# Mutating a nanobody against a Bacillus cereus group FAD binding domain-containing protein

Target sequence: TEILTLGRLGLFVTHAVIDIKNIPEFQKAEADVDWMIFGAGVTLTELEEKNLFPLLSKSASEVADHTARNKITLGGNICGHIFYREAVLPLLLTDSQLAVAVLSGIKLHSIHDLFHRRLQLKKGELLVQMFVETKYA

Starting nanobody (VHH): QVQLVESGGGLVQAGGSLRLSCAASGYTDSIKFMGWYRQAPGKERELVAGIFVGNGATYYADSVKGRFTISRDNAKNTVYLQMNSLKPEDTAVYYCAAVVYRDDYTMYWGQGTQVTVSS

The site on this FAD binding domain-containing protein centered on a helical, hydrophobic patch formed by Leu55, Val88, Leu89, Leu92 and Leu93. Around it lay the target's charged Lys58, Glu62, Arg85 and Arg117, and its C-terminal Lys135 and Tyr136. The starting nanobody met this surface with all three CDR loops and part of its framework. Residues are numbered sequentially along each chain, not by an antibody scheme.

All complexes were modeled, so both the contacts and the binding outcomes are predictions rather than measurements. In each round, a script mutated the working design, meaning the best so far, and the variant was compared with it.

## Round 1: Phe33Lys/Asp103Ser/Tyr105Trp

In CDR1, Phe33 rested on target Leu89 and Leu93. In CDR3, Asp103 had no steady partner, while Tyr105 hydrogen-bonded to the target's Arg85 backbone and lay against Arg85, Val88 and Phe115.

The combination was predicted to be strongly deleterious. The variant could not be placed confidently on the target. Putting a charged lysine against leucines was a plausible cause, though the bulkier tryptophan may also have fitted poorly.

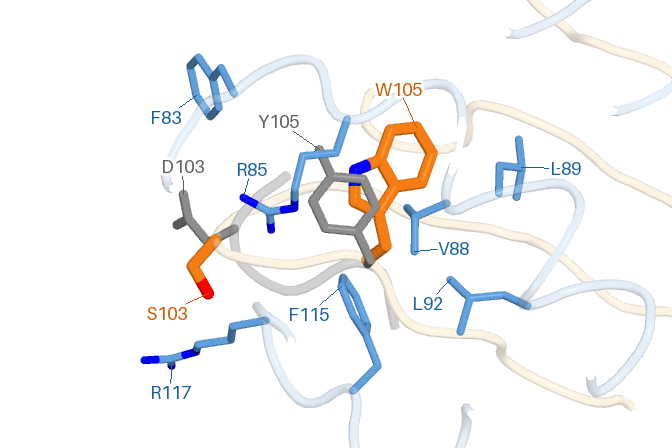
Tyr105Trp/Asp103Ser laid onto the earlier pose near target Arg85, Val88 and Phe115, with old side chains gray, new ones orange and target residues blue. Each close-up shows one of several predicted models, with close polar atoms joined by dashes; the description keeps to bonds found in a majority of the models.

## Round 2: Phe33Asp/Tyr101Trp/Tyr105Leu

Binder Phe33 and Tyr105 held the same contacts as before, and Tyr101 in CDR3 had no consistent partner.

This variant underperformed badly in silico, and no reliable binding mode emerged. Aspartate is costly to bury against leucines, and leucine at 105 lacks tyrosine's hydroxyl, so either could have contributed.

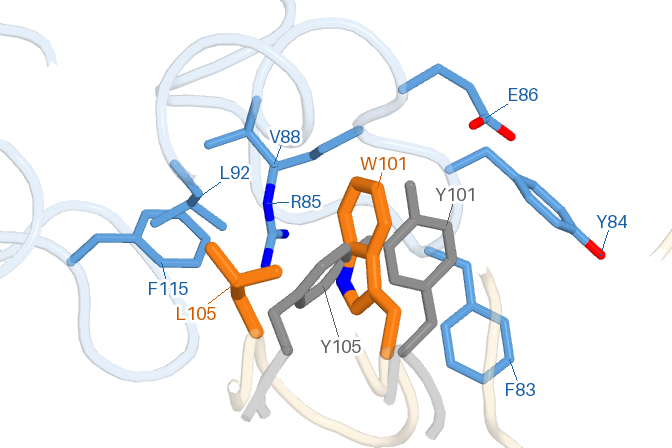
Tyr105Leu/Tyr101Trp overlaid on the earlier pose beside target Phe83, Tyr84, Arg85 and Val88.

## Round 3: Phe52Gly/Tyr105Gly

Phe52 in CDR2 covered target Leu55, Leu89 and Leu93, while binder Tyr105 sat against target Arg85, Val88 and Phe115.

Removing both side chains was predicted to impair binding severely. The complex became uncertain, probably because glycine left the hydrophobic patch uncovered and loosened both loops. The starting sequence remained the working design.

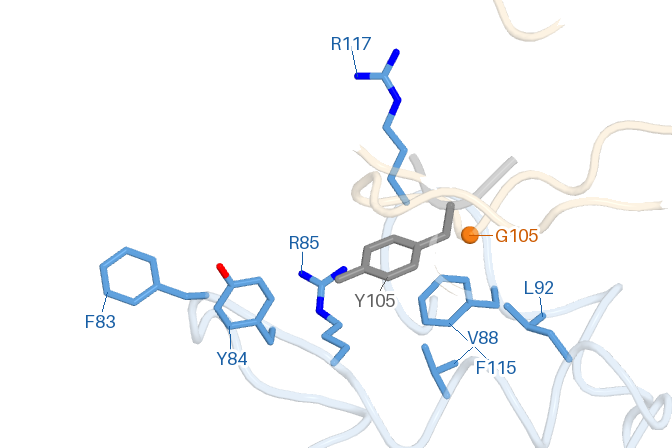
Tyr105Gly with target Arg85, Val88, Leu92 and Phe115.

## Round 4: Gly54Ser/Asn55Asp

In CDR2, Gly54 made no steady contact, and Asn55 hydrogen-bonded to target Glu62.

The pair was predicted to be beneficial and was carried forward. Binder Asp55 formed a salt bridge with target Lys58, despite lying near the like-charged Glu62, while Ser54 found no steady partner. Binder Phe52 also gained contact with target Lys58, and Tyr105 a hydrogen bond to target Glu86. The new charge pair may have outweighed the repulsion, although neither mutation was tested alone.

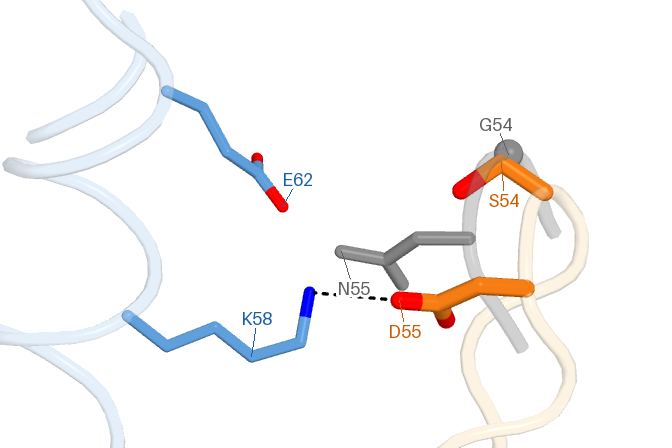
Asn55Asp/Gly54Ser beside target Lys58 and Glu62.

## Round 5: Phe52Trp/Thr106Ile/Met107Ile

Binder Phe52 now lay against target Leu55, Lys58 and Leu89. In CDR3, Thr106 had no stable contact, and Met107 touched target Leu92 and His112.

The variant outperformed the working design in silico and replaced it. Trp52 covered target Leu55 and Lys58, Ile106 stayed unengaged, and Ile107 only grazed target His112. Binder Tyr59 gained a hydrogen bond to the target's Tyr136 backbone, Asp103 a salt bridge to target Arg117, and Asp104 contact with target His116. Meanwhile, binder Lys32 lost target Glu86 and Leu89, and Tyr105 lost its bond to Glu86. The advantage may have come from this broader resettling, and no single mutation could be credited.

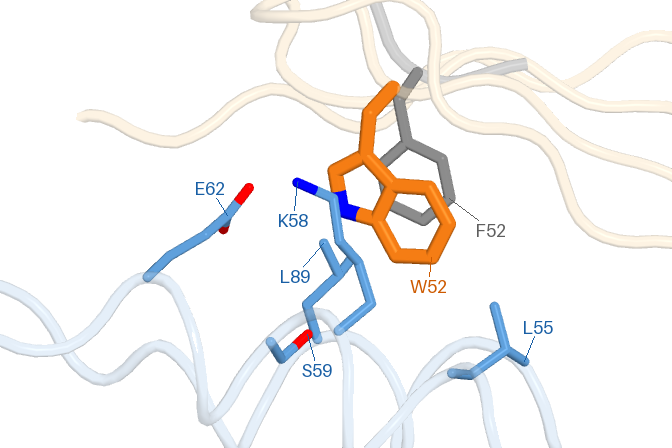
Phe52Trp among target Leu55, Lys58 and Leu89.

## Round 6: Phe33Ile/Tyr59Arg

Binder Phe33 contacted target Leu93. Tyr59 in CDR2 leaned on target Leu55 and bonded to the Tyr136 backbone.

The mutations were predicted to be highly deleterious, and the model gave no trustworthy placement. Arginine probably suited the leucine surface poorly, and branched isoleucine may not have substituted for a flat ring.

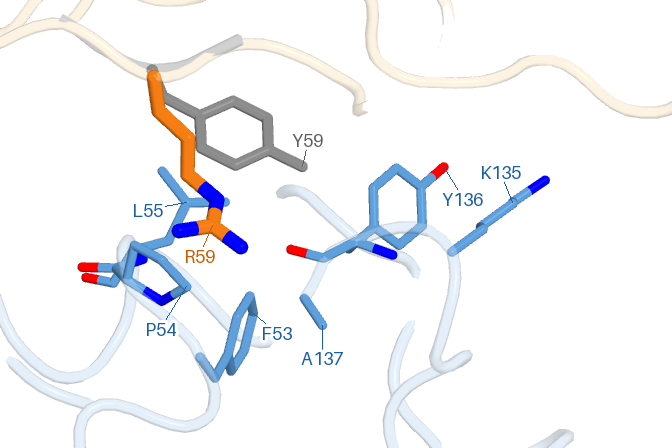
Tyr59Arg laid onto the earlier pose near target Leu55, Lys135 and Tyr136.

## Round 7: Trp52Phe/Tyr101Phe/Asp104Gly

Binder Trp52 covered target Leu55 and Lys58. Tyr101 by now touched target Tyr84 and hydrogen-bonded to the Phe83 backbone. Binder Asp104 lay against target His116 and Arg117, bonding to the latter's backbone.

This set was predicted to impair binding. Phe52 contacted target Leu55 and Leu89, but Phe101 only brushed Phe83, and Gly104 scarcely reached Arg117. Neighboring CDR3 residues picked up contacts with Arg117, although Asp103 lost its salt bridge. The missing hydroxyl and carboxylate may have mattered as much as the smaller ring.

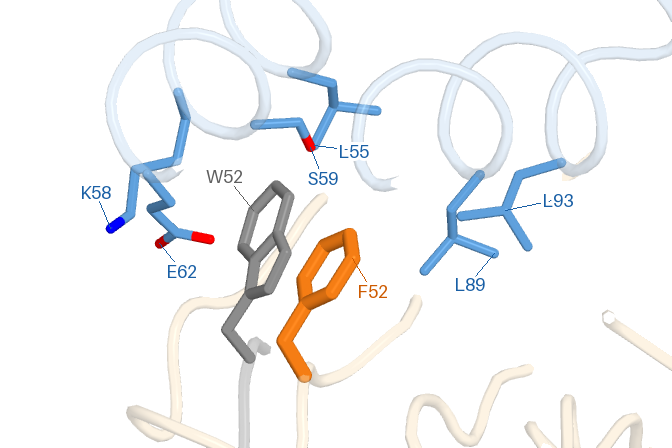
Trp52Phe with target Leu55, Lys58, Leu89 and Leu93.

## Round 8: Tyr59Arg/Tyr105Arg

Binder Tyr59 spanned target Leu55 and Tyr136. Tyr105 nestled among target Val88, Leu89 and Leu92 while bonding to the Arg85 backbone.

In silico, the double mutant underperformed by a wide margin. No dependable complex was obtained, plausibly because both arginines brought charge to nonpolar surfaces.

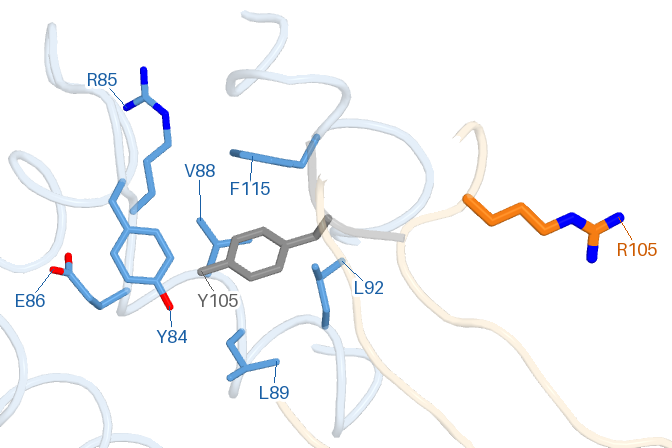
Tyr105Arg overlaid on the earlier pose among target Arg85, Val88, Leu89 and Leu92.

## Round 9: Val99Tyr/Asp104Thr/Tyr105Ile

Within CDR3, Val99 touched target Leu89, Asp104 met target His116 and Arg117, and Tyr105 linked the hydrophobic patch to the target's Arg85 backbone.

The predicted effect was strongly deleterious. Tyr99 reached target Leu89 and Leu93, and Thr104 kept the Arg117 backbone bond but not the His116 contact. Ile105 retained the hydrophobic contacts without the bond to Arg85. Nonpolar contact alone may be insufficient at 105, though crowding by Tyr99 was also possible.

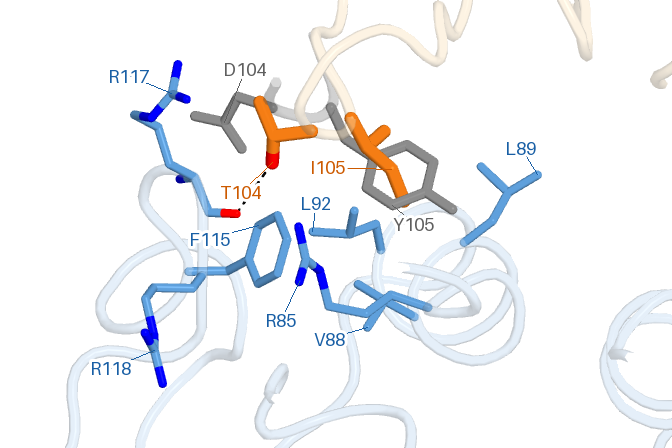
Tyr105Ile/Asp104Thr near target Arg85, Val88, Leu92 and Arg117.

## Round 10: Ser54His/Ile107Leu

Both binder residues were peripheral, with Ser54 just reaching target Glu62 and Ile107 skimming target His112.

The pair was predicted to impair binding greatly. His54 hydrogen-bonded to Glu62, and Leu107 stayed marginal. Binder Asp104 exchanged its target His116 contact and Arg117 backbone bond for an Arg85 salt bridge and an Arg118 backbone bond, while Tyr59 lost its bond to target Tyr136. These mixed changes did not clearly explain so large a decline.

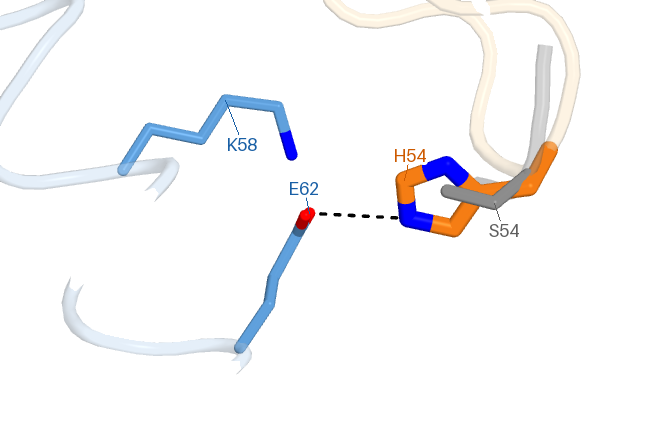
Ser54His beside target Lys58 and Glu62.

## Round 11: Phe33Met/Asp104Asn

Binder Phe33 rested on target Leu93, and Asp104 engaged target His116 and Arg117.

Although chemically modest, the mutations were predicted to be very deleterious. Met33 still touched Leu93, and Asn104 kept the Arg117 contacts but not His116. Losing a negative charge beside arginine, or a rigid ring at 33, might have been costly, but the contacts alone explained little.

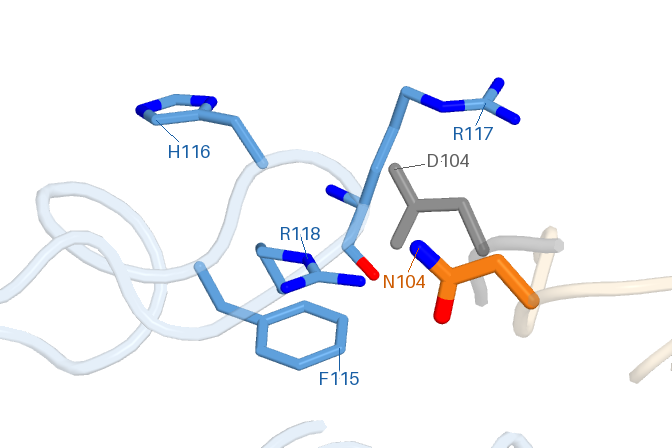
Asp104Asn with target Phe115, His116, Arg117 and Arg118.

## Round 12: Tyr101Met/Asp104Glu

Binder Tyr101 contacted target Phe83 and Tyr84, while Asp104 lay along the target loop carrying His116 and Arg117.

The variant underperformed in silico. Met101 had no steady contact, Glu104 held Arg117 but not His116, and binder Asp103 lost its salt bridge. Since charge was conserved, the decline pointed toward the missing tyrosine or the longer acid.

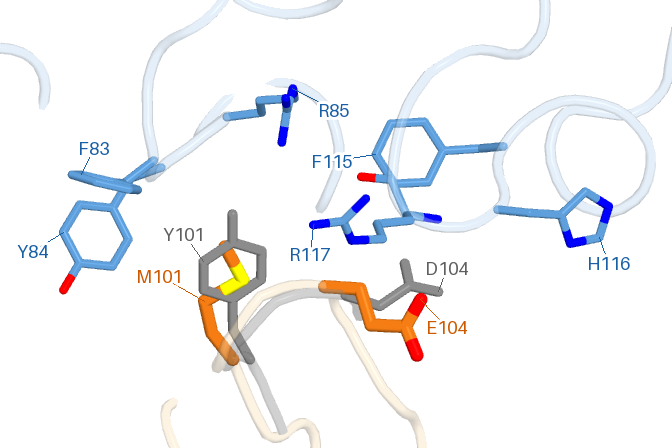
Asp104Glu/Tyr101Met near target Phe83, Tyr84, His116 and Arg117.

## Round 13: Phe33Glu/Ser54Glu

Binder Phe33 sat against target Leu93, and Ser54 lay at the edge of target Glu62.

Introducing both glutamates was predicted to impair binding sharply, and the nanobody's position became uncertain. One carboxylate would have faced a leucine and the other an acid, suggesting both a burial penalty and repulsion.

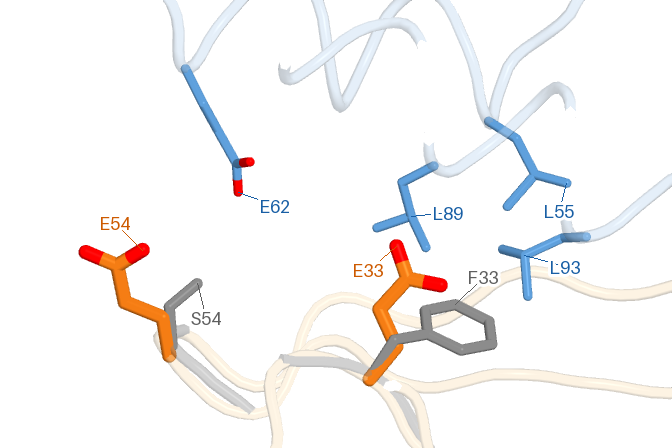
Phe33Glu/Ser54Glu laid onto the earlier pose with target Leu55, Glu62, Leu89 and Leu93.

## Round 14: Tyr59His/Ile107Val

Binder Tyr59 touched target Leu55 and bonded to the Tyr136 backbone, while Ile107 made glancing contact with target His112.

This combination underperformed markedly in silico. His59 preserved both interactions, and Val107 had no steady partner. Contacts grew near target Leu89, Lys135 and Tyr136, but binder Ala57 left target Lys58 and Asp103 lost its salt bridge to target Arg117. The shorter ring may have shifted the nanobody, though the size of the effect remained unexplained.

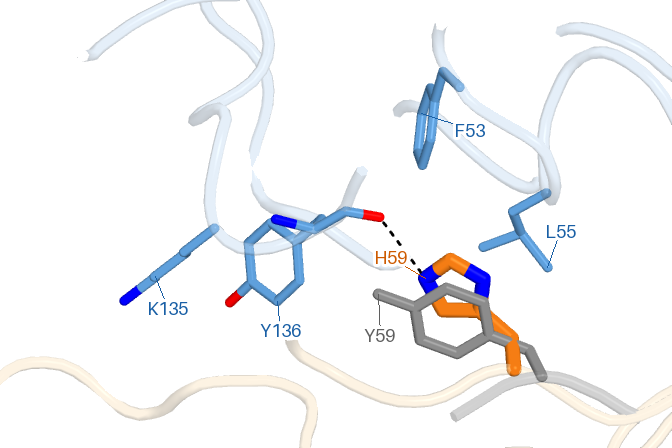
Tyr59His among target Phe53, Leu55, Lys135 and Tyr136.

## Round 15: Tyr59Val/Tyr101Leu/Tyr105Thr

Each of these binder tyrosines combined packing with a hydrogen bond to the target backbone, at Tyr136, Phe83 and Arg85 respectively.

Replacing them together was predicted to be severely deleterious. No convincing pose remained, probably because the smaller side chains could neither cover the same surface nor reach those backbone groups.

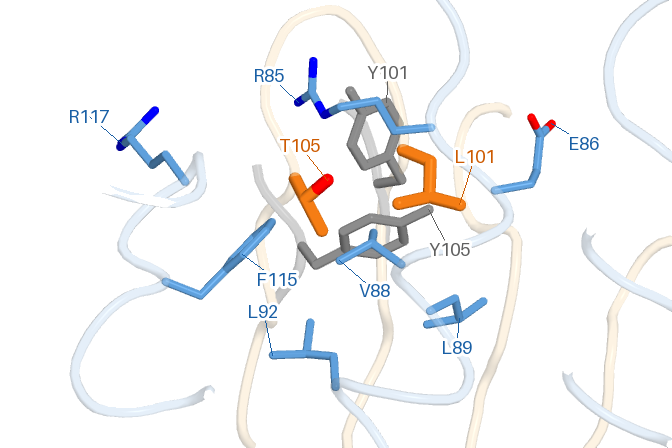
Tyr105Thr/Tyr101Leu near target Arg85, Val88, Leu89 and Leu92.

## Round 16: Asp55Asn/Val99Gly/Tyr101Asp

Binder Asp55 paired with target Lys58 near Glu62, Val99 touched target Leu89, and Tyr101 met target Phe83 and Tyr84.

These changes were predicted to impair binding. Asn55 bonded to the Lys58 backbone in place of the salt bridge, Gly99 hardly reached Leu89, and Asp101 was unengaged. Binder Trp52 gained contacts, but the salt bridges from Glu46 to target Lys135 and from Asp103 to target Arg117 disappeared. Reduced charge pairing and CDR3 packing probably both contributed.

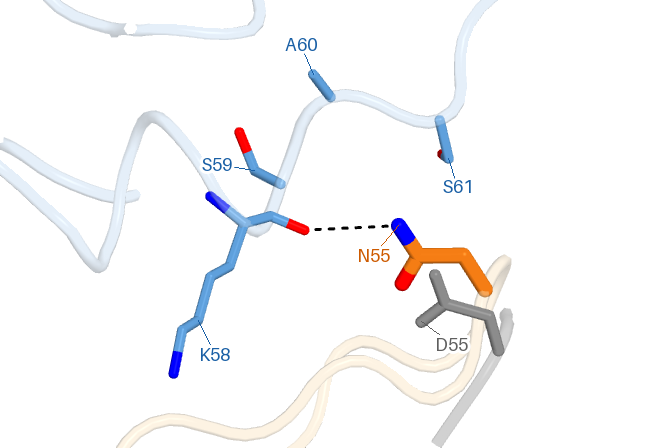
Asp55Asn beside target Lys58, Ser59, Ala60 and Ser61.

## Round 17: Phe33Pro/Tyr101Phe

Binder Phe33 contacted target Leu93, and Tyr101 rested on target Tyr84 while bonding to the Phe83 backbone.

The variant underperformed heavily in silico and could not be positioned reliably. Proline may have distorted the end of CDR1 besides removing its aromatic contact, and Phe101 lacked a hydroxyl for hydrogen bonding.

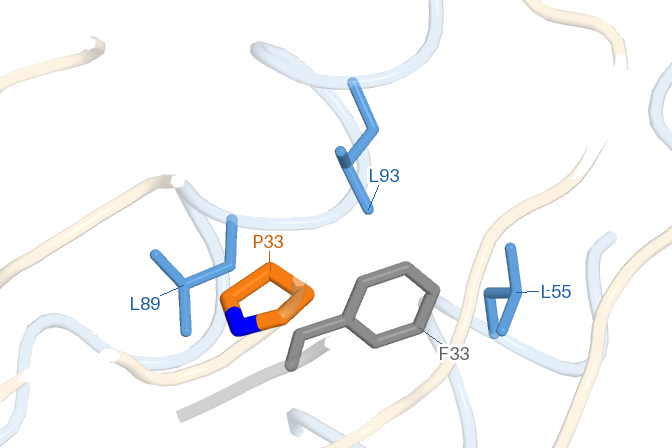
Phe33Pro with target Leu55, Leu89 and Leu93.

## Round 18: Trp52Arg/Asp104Ser/Ile107Glu

Binder Trp52 covered target Leu55 and Lys58, Asp104 adjoined target His116 and Arg117, and Ile107 grazed target His112.

The set was predicted to be strongly deleterious, with no well-defined complex. Arg52 would have placed positive charge beside a leucine and a lysine, a likely mismatch, while Ser104 removed an acid near Arg117.

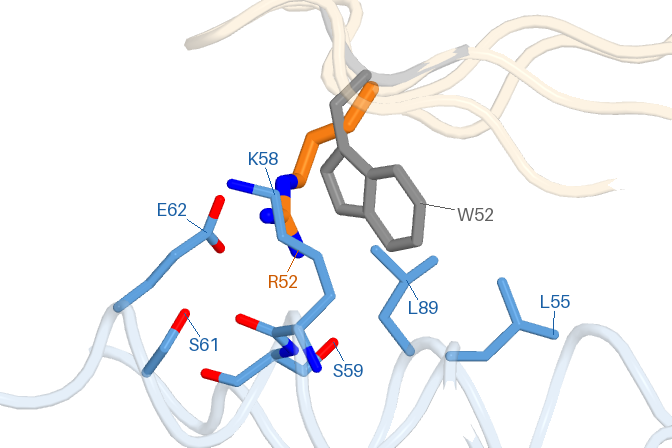
Trp52Arg overlaid on the earlier pose near target Leu55, Lys58, Glu62 and Leu89.

## The final design and what the target favors

The best design was the one from round 5, carrying Phe52Trp/Gly54Ser/Asn55Asp/Thr106Ile/Met107Ile. It far outperformed the starting nanobody in silico, and its interface was modeled with moderate confidence.

Final sequence: QVQLVESGGGLVQAGGSLRLSCAASGYTDSIKFMGWYRQAPGKERELVAGIWVSDGATYYADSVKGRFTISRDNAKNTVYLQMNSLKPEDTAVYYCAAVVYRDDYIIYWGQGTQVTVSS

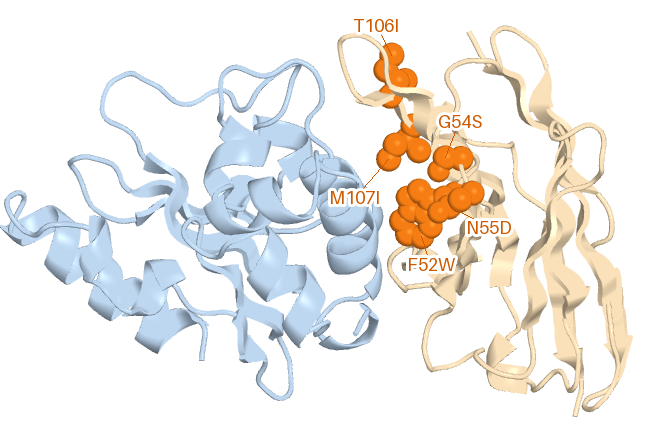
The final complex, with the target pale blue, the binder pale orange and side chains that differ from the start as orange spheres.

Because mutations always came in groups, the preferences at individual positions are inferences. The predictions favored aromatic coverage of the hydrophobic patch, with binder Phe33 on target Leu93 and Trp52 over target Leu55 and Lys58, supported by the small Val99 on target Leu89. They also favored tyrosines at binder positions 59, 101 and 105, where a single residue could both pack and hydrogen-bond to the target backbone.

Around the rim, the favored design set acids against basic residues: binder Asp55 at target Lys58, Asp103 and Asp104 at target Arg117, and framework Glu46 at target Lys135. Framework Tyr37 and Leu47 also held target Leu93 and Tyr136 respectively, although none of these framework positions was varied.

The predictions argued against charged side chains at binder positions 33, 52, 59 and 105, and against stripping away their rings. Even conservative replacements of Phe33, Tyr59, Tyr101 or Asp104 appeared only in variants that underperformed in silico. Overall, the models favored an aromatic center, tyrosines reaching the target backbone, and short acidic side chains in the loops facing its positive rim.